# Substitutions in a minibinder against a Sinorhizobium MarR family regulator

The target is a MarR family winged helix-turn-helix transcriptional regulator from Sinorhizobium.

Target sequence: MLEGAGITVAERAVLELLCGEPLTVPEAARRLSMKRQFVQRMAASLLAKALIEKKPNPEHRRAYFCAPTPAGRELFNAIHQRELELLHAALGDINQTEVVVALRVMTRVDAAFEELARQWGVEERG

Starting binder sequence: PSPRTRAEREAEKERQSVRLLEGRVFLKIVMEALLQGNTENIAEADTVIDRIFDRPARAVQAQ

A model of the two together, with the target as the first chain:
């Protein structure tokens, strides 16, 4: 994987979301198209590593806001910068027209992945 | 193998979901790397990339 910083790709995905804004576990799970209990385990792992922290949510007693600590933000930024540097060196000569087409295709691929993830969740209790 | 317990089916579905999540993460990183060399498209592509994982688009200006 592109991360080599002692967190899993799933943990990195949760950390990335939280670096963008504080979220509850249900909010993060919805964005990732993952079950709440899975994301709760990822959040617990990140908490144990002091990469995120809980913040009180007075309107939602059953869910805490999670947010990155300074260490968590620094780790994510370092991982992200490393990933971009490696891929940019490999992909930097692709022209702008090709990039636009590629982004459109990749957006469609992501939508397909999200739909498959939803289908697996629905089959859980059909 | 024959259909298993609910717990076994759940574990298998979770593994599949994790693989999809990993694929989506990698896809997002590749898209971001492609953009890094094409500054002309930064604002528009930021909006597209932010939709991966259903993130609200950033406003065209900072708050």
């Amino acid at each position: 994987m592109l991360e080599g910083a002692g967190i899993t790709v799933a943990e990195r995905a949760v950390l990335e979301l939280l670096c963008g804004e504080p979220l509850t576990v249900p909010e993060a799970a919805r964005r990732l198209s993952m079950k709440r209990q899975f994301v709760q385990r990822m959040a617990a792992s990140l908490l144990a590593k002091a990469l995120i922290e809980k913040k009180p949510n007075p309107e939602h007693r059953r869910a805490y806001f999670c947010a990155p600590t300074p260490a968590g933000r620094e780790l994510f930024n370092a991982i992200h910068q490393r990933e971009l540097e490696l891929l940019h060196a490999a992909l930097g000569d692709i022209n702008q027209t090709e990039v636009v087409v590629a982004l459109r295709v990749m957006t469609r691929v992501d939508a397909a992945f999200e739909e498959l993830a939803r289908q697996w969740g629905v089959e859980e209790r059909g | 193998p024959s259909p298993r317990t609910r717990a076994e089916r759940e574990a298998e579905k979770e593994r599949q979901s994790v693989r999809l999540l990993e694929g989506r993460v990698f896809l997002k990183i590749v898209m971001e790397a492609l953009l890094q060399g094409n500054t002309e498209n930064i604002a528009e592509a930021d909006t597209v990339i932010d939709r991966i994982f259903d993130r609200p688009a950033r406003a065209v200006q900072a708050q």

All structures and effects described here are computed, and none has been measured experimentally.

## Round 1: E22->L and F26->L

In the predictions, the E22->L, F26->L variant looks neither better nor worse than the starting template. On the binder's first helix, L22 rests against target V9 as E22 did, suggesting that this contact needs no charge. F26 only grazes target L2, and L26 has no stable partner. The binder shifts without net benefit, and the template is retained.

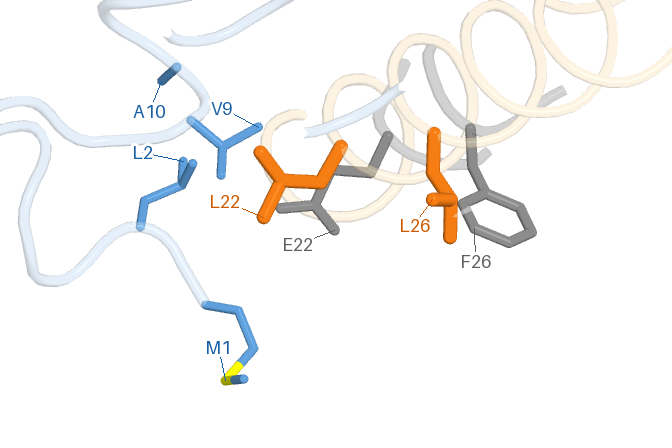
E22->L and F26->L near target M1, L2, V9 and A10, with old side chains gray, new ones orange and target residues blue. These views use one predicted model apiece and draw its polar contacts as dashes; the text goes by what most predictions agree on, which may be fewer bonds.

## Round 2: V18->K, I29->R and Q36->G

The V18->K, I29->R, Q36->G variant is predicted to bind about as well as the template. K18 keeps the contact with target F38. I29 lies against target R12, E83 and L87, whereas R29 forms a salt bridge with target E16 but approaches the like charge of R12, effects that may offset each other. Loop position 36 remains peripheral, and the pose again shifts.

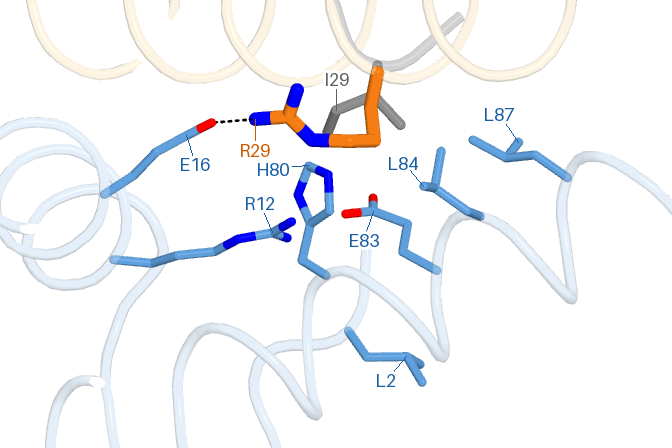
I29->R among target R12, E16, H80 and E83.

## Round 3: R24->K, I29->L and Q61->W

Together, R24->K, I29->L and Q61->W are predicted to be beneficial for binding. R24 contacts target D110, F113 and E114, with a salt bridge to D110, whereas K24 only brushes target R31, L32 and S33. L29 retains target R12 and E83 but loses L87. On the second helix, W61 lays its broad ring against target W120, where Q61 had no lasting contact.

As the pose shifts, binder V30 gains target L87 and L91, and binder E32 gains target L84. This added nonpolar packing may outweigh the lost salt bridge, although no single substitution can be credited. The variant becomes the template.

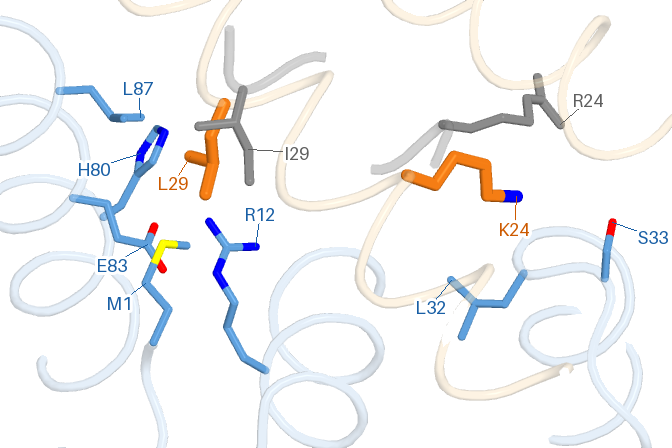
I29->L and R24->K with target R12, L32, S33 and E83.

## Round 4: E14->K, L29->V and A33->Q

The E14->K, L29->V, A33->Q variant shows much poorer predicted binding. Binder E14 rests on target F38 and pairs with target R41; K14 loses both interactions and places a positive charge near that arginine. V29 exchanges target R12 for L87. Q33 hydrogen bonds to target H88, as the backbone of A33 already did. Charge repulsion is a plausible cause, but the longer side chain at 33 may also contribute. The variant is discarded.

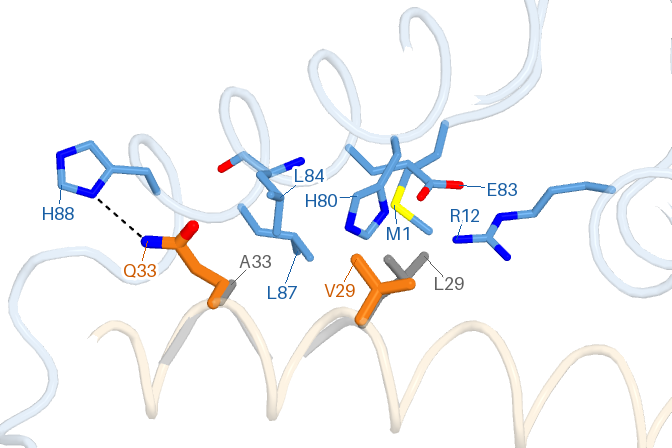
L29->V and A33->Q near target R12, E83, L87 and H88.

## Round 5: A33->V and Q36->K

Judged against the template, A33->V with Q36->K confers no clear change in predicted binding. V33 touches target L84, L87 and H88, but the backbone hydrogen bond to H88 is gone. In the loop, K36 settles against target Q96, which Q36 only skims. A small branched side chain appears to fit at 33 without offering an advantage.

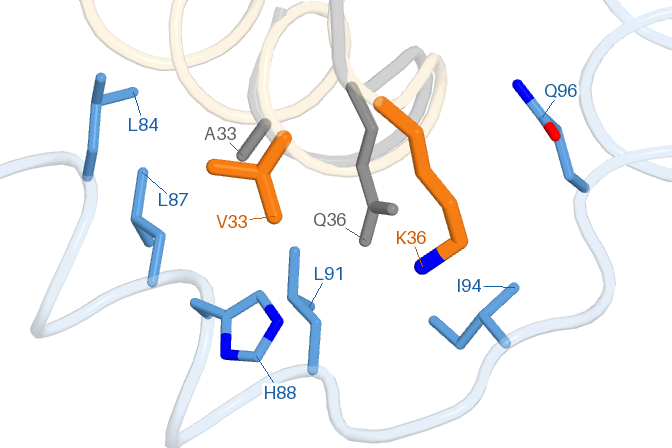
A33->V and Q36->K beside target L84, L87, H88 and Q96.

## Round 6: V18->Q and V48->L

If V18->Q and V48->L are introduced, the computed verdict is essentially no change. Q18 contacts target F38 as valine does. On the second helix, L48 keeps target M106 and T107 and extends to D110. However, binder M31 and N41 lose target L103, so the larger side chain may redistribute packing more than it adds any.

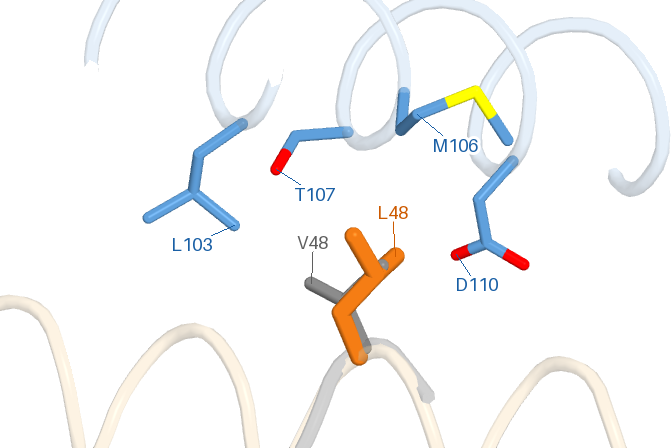
V48->L against target M106, T107 and D110.

## Round 7: Q36->K and V48->L

The Q36->K, V48->L variant looks comparable to the template in modelled binding. K36 makes only glancing contact with target G92 and Q96. L48 again reaches target D110, and binder M31 and N41 again lose target L103. The repeated pattern supports a trade of contacts when position 48 grows.

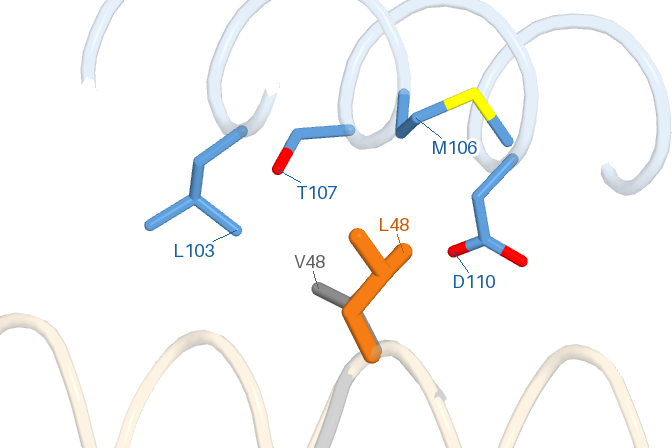
V48->L with target L103, M106, T107 and D110.

## Round 8: M31->F, E32->D and E44->A

The M31->F, E32->D, E44->A variant is computed to be roughly equivalent to the template. F31 keeps the nonpolar contacts of methionine with target V99 and L103 and adds M106. The shorter D32 still hydrogen bonds to target H80. A44 gives up the salt bridge to target R104 and the hydrogen bond to target T107. Either these polar interactions matter little, or the added aromatic packing compensates.

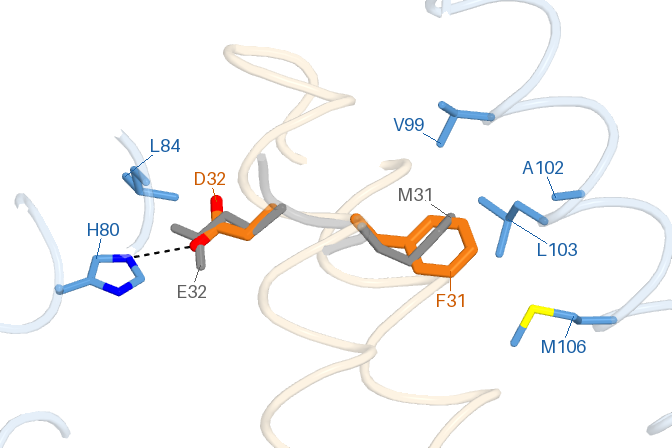
M31->F and E32->D near target H80, L84, V99, L103 and M106.

## Round 9: V25->F, L34->I and A45->W

The combination of V25->F, L34->I and A45->W is predicted to be strongly detrimental. F25 trades target V9 for A13 while staying against R12. I34 keeps target L91 and I94 but loses V99. Where A45 scarcely reaches target L103, W45 spreads across V99, A102, L103 and M106.

Meanwhile, binder M31 and N41 lose target L103, and binder E44 loses its hydrogen bond to target T107. The large rings may crowd positions suited to small side chains, although the isoleucine could share responsibility. The template is kept.

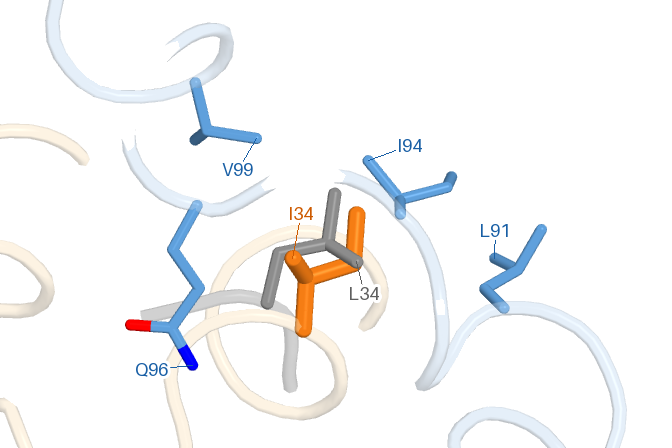
L34->I beside target L91, I94, Q96 and V99.

## Round 10: V18->Q and P56->A

The V18->Q, P56->A variant shows better predicted binding. Q18 preserves the contact with target F38, and neither residue at 56 engages the target consistently. Binder W61 gains target K35 and binder V48 gains target D110, while binder M31, I49 and I52 lose contacts.

These changes do not readily explain the result. Replacing proline may regularize the second helix, which would fit the absence of a gain when V18->Q accompanied V48->L, but P56->A is not tested alone. Both substitutions enter the template.

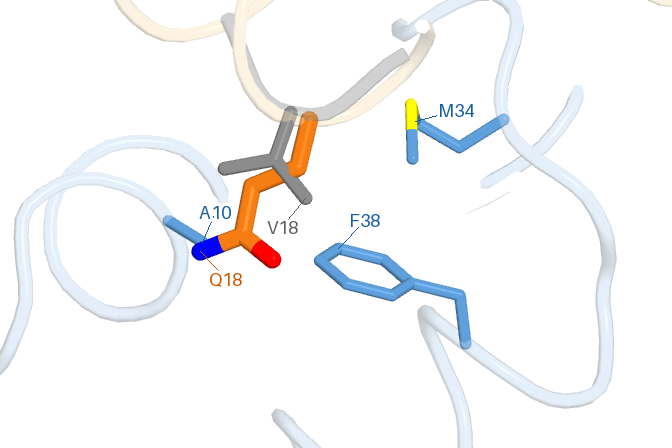
V18->Q near target A10, M34 and F38.

## Round 11: Q18->F and L29->E

Relative to the new template, Q18->F with L29->E confers no evident change in predicted binding. F18 extends the contact with target F38 to a nonpolar patch that includes A10, M34 and M42. E29 gains a salt bridge to target R12 and a hydrogen bond to target H80, but sits near the acidic target residues E16 and E83. As with arginine at 29, attraction appears to come with repulsion.

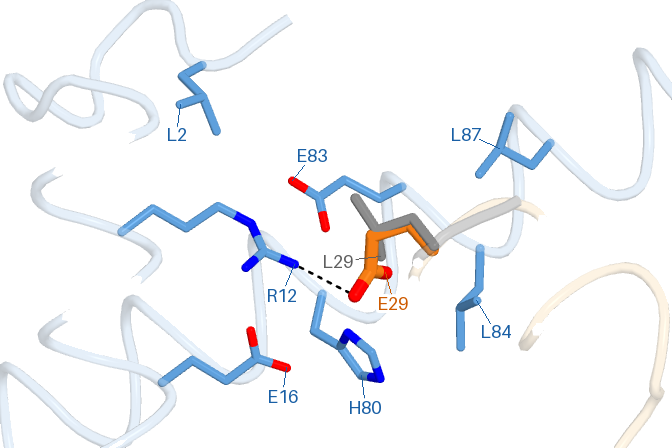
L29->E among target R12, E16, H80 and E83.

## Round 12: Q18->K and E44->R

With Q18->K and E44->R introduced, the predicted verdict is little change. K18 still lies on target F38. R44 loses the glutamate's bonds to target R104 and T107 and hardly reaches L103, while binder N41 also loses its hydrogen bond to R104. Together with the alanine variant, this suggests that the salt bridge at 44 is dispensable.

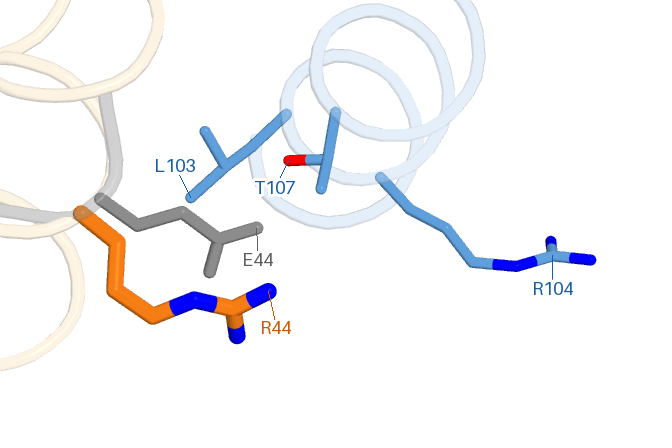
E44->R near target L103, R104 and T107.

## Round 13: E14->D and A33->L

The E14->D, A33->L variant looks like a far worse binder than the template in the predictions. D14 keeps the negative charge but pairs with target K35, abandoning R41 and F38. L33 contacts target L87 and H88 without the backbone hydrogen bond. As in round 4, loss of E14 coincides with a longer residue at 33, so their effects cannot be separated. Neither is carried forward.

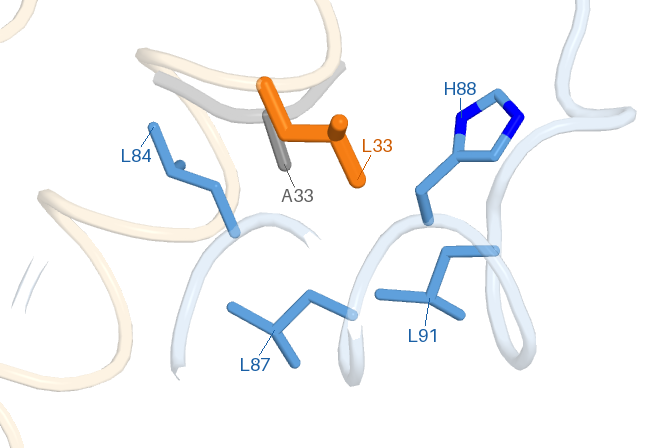
A33->L against target L84, L87, H88 and L91.

## Round 14: A33->H, E44->Y and V48->S

The A33->H, E44->Y, V48->S variant is judged much worse than the template in computed binding. H33 reaches target L91 and hydrogen bonds to the backbone of target G92, while binder L34 loses L91. Y44 lies against target L103 and R104 without a salt bridge. S48 replaces packing on target M106, T107 and D110 with a hydrogen bond to T107.

Because E14 is intact here, the result adds to the suspicion that bulk at 33 is costly, though lost packing at 48 is also a candidate. The variant is set aside.

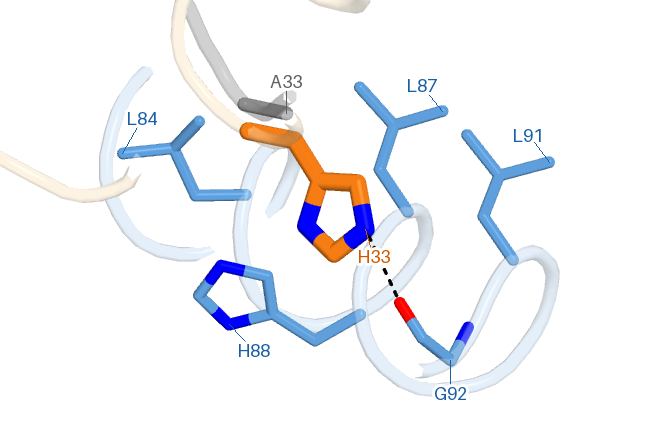
A33->H near target L87, H88, L91 and G92.

## Round 15: I49->A and A57->V

For predicted binding, I49->A with A57->V is neutral. I49 makes only marginal contact with target M106, which A49 loses, and position 57 grazes target S33 as either alanine or valine. Both second-helix positions appear to lie at the fringe of the interface.

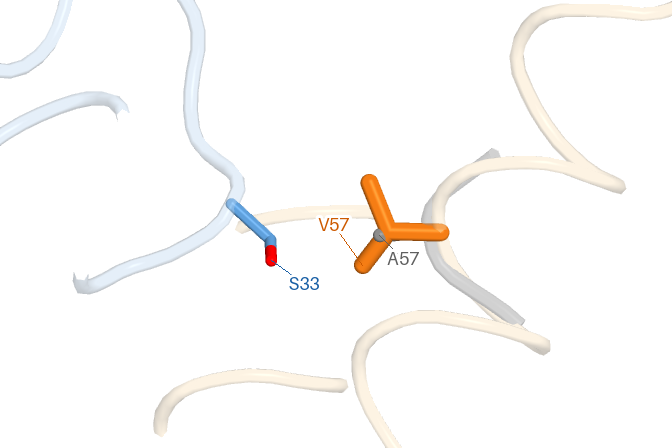
A57->V beside target S33.

## Round 16: A33->V and N41->L

The A33->V, N41->L variant shows essentially unchanged predicted binding. V33 again adds target L84 and H88 to its packing and loses the backbone hydrogen bond. L41 keeps target L103 but cannot hydrogen bond to target R104 as asparagine does. Valine thus appears tolerated at 33 in both templates, and neither substitution is adopted.

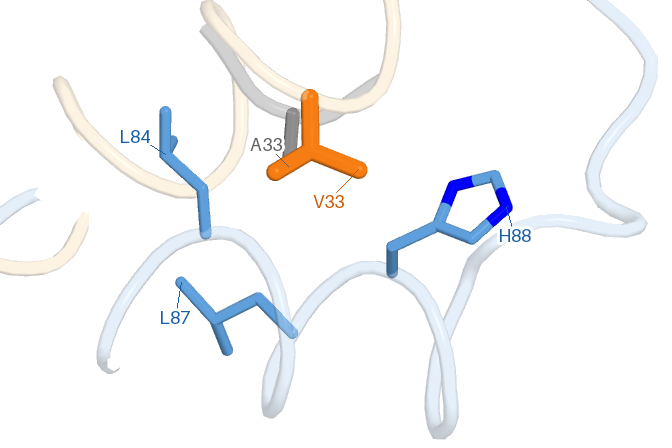
A33->V against target L84, L87 and H88.

## Final design and target preferences

The best design is the round 10 variant, which carries V18->Q, R24->K, I29->L, P56->A and Q61->W. It has a confidently modelled interface and is predicted to bind far better than the starting design.

Final binder sequence: PSPRTRAEREAEKERQSQRLLEGKVFLKLVMEALLQGNTENIAEADTVIDRIFDRAARAVWAQ

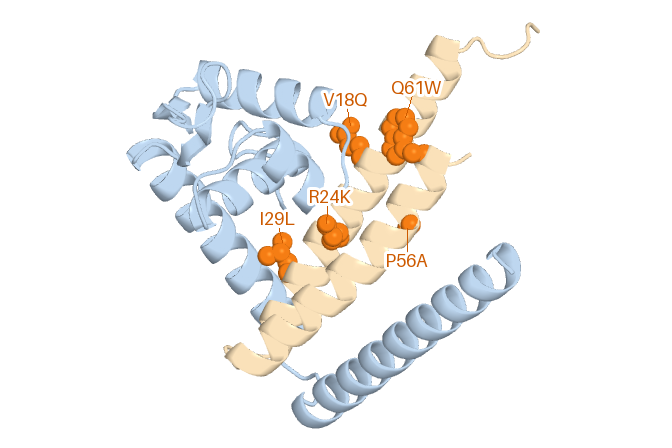
The final complex, with the target pale blue, the binder pale orange and side chains that differ from the start as orange spheres.

The predictions favor a first helix with modest nonpolar side chains: L21 against target A10, A13, L32 and M34, V25 against target V9 and R12, V30 and A33 against target L87, and L34 against target L91, I94 and V99. They also favor keeping glutamate at 14, opposite target F38 and R41. On the second helix, they favor a small A45 against target L103, valine or leucine at 48 against target M106, and alanine at 56. Binder R51 and R55 supply positive charge to target D110, with R55 also pairing with E114, although neither is varied.

Binder positions 18, 36 and 44 accept varied chemistry, and a charge at 29 brings no evident gain amid the target's mixed charges. The predictions argue against replacing E14, placing glutamine, leucine or histidine at 33, adding large rings at 25 and 45, or using serine at 48, though each caution rests on combined substitutions.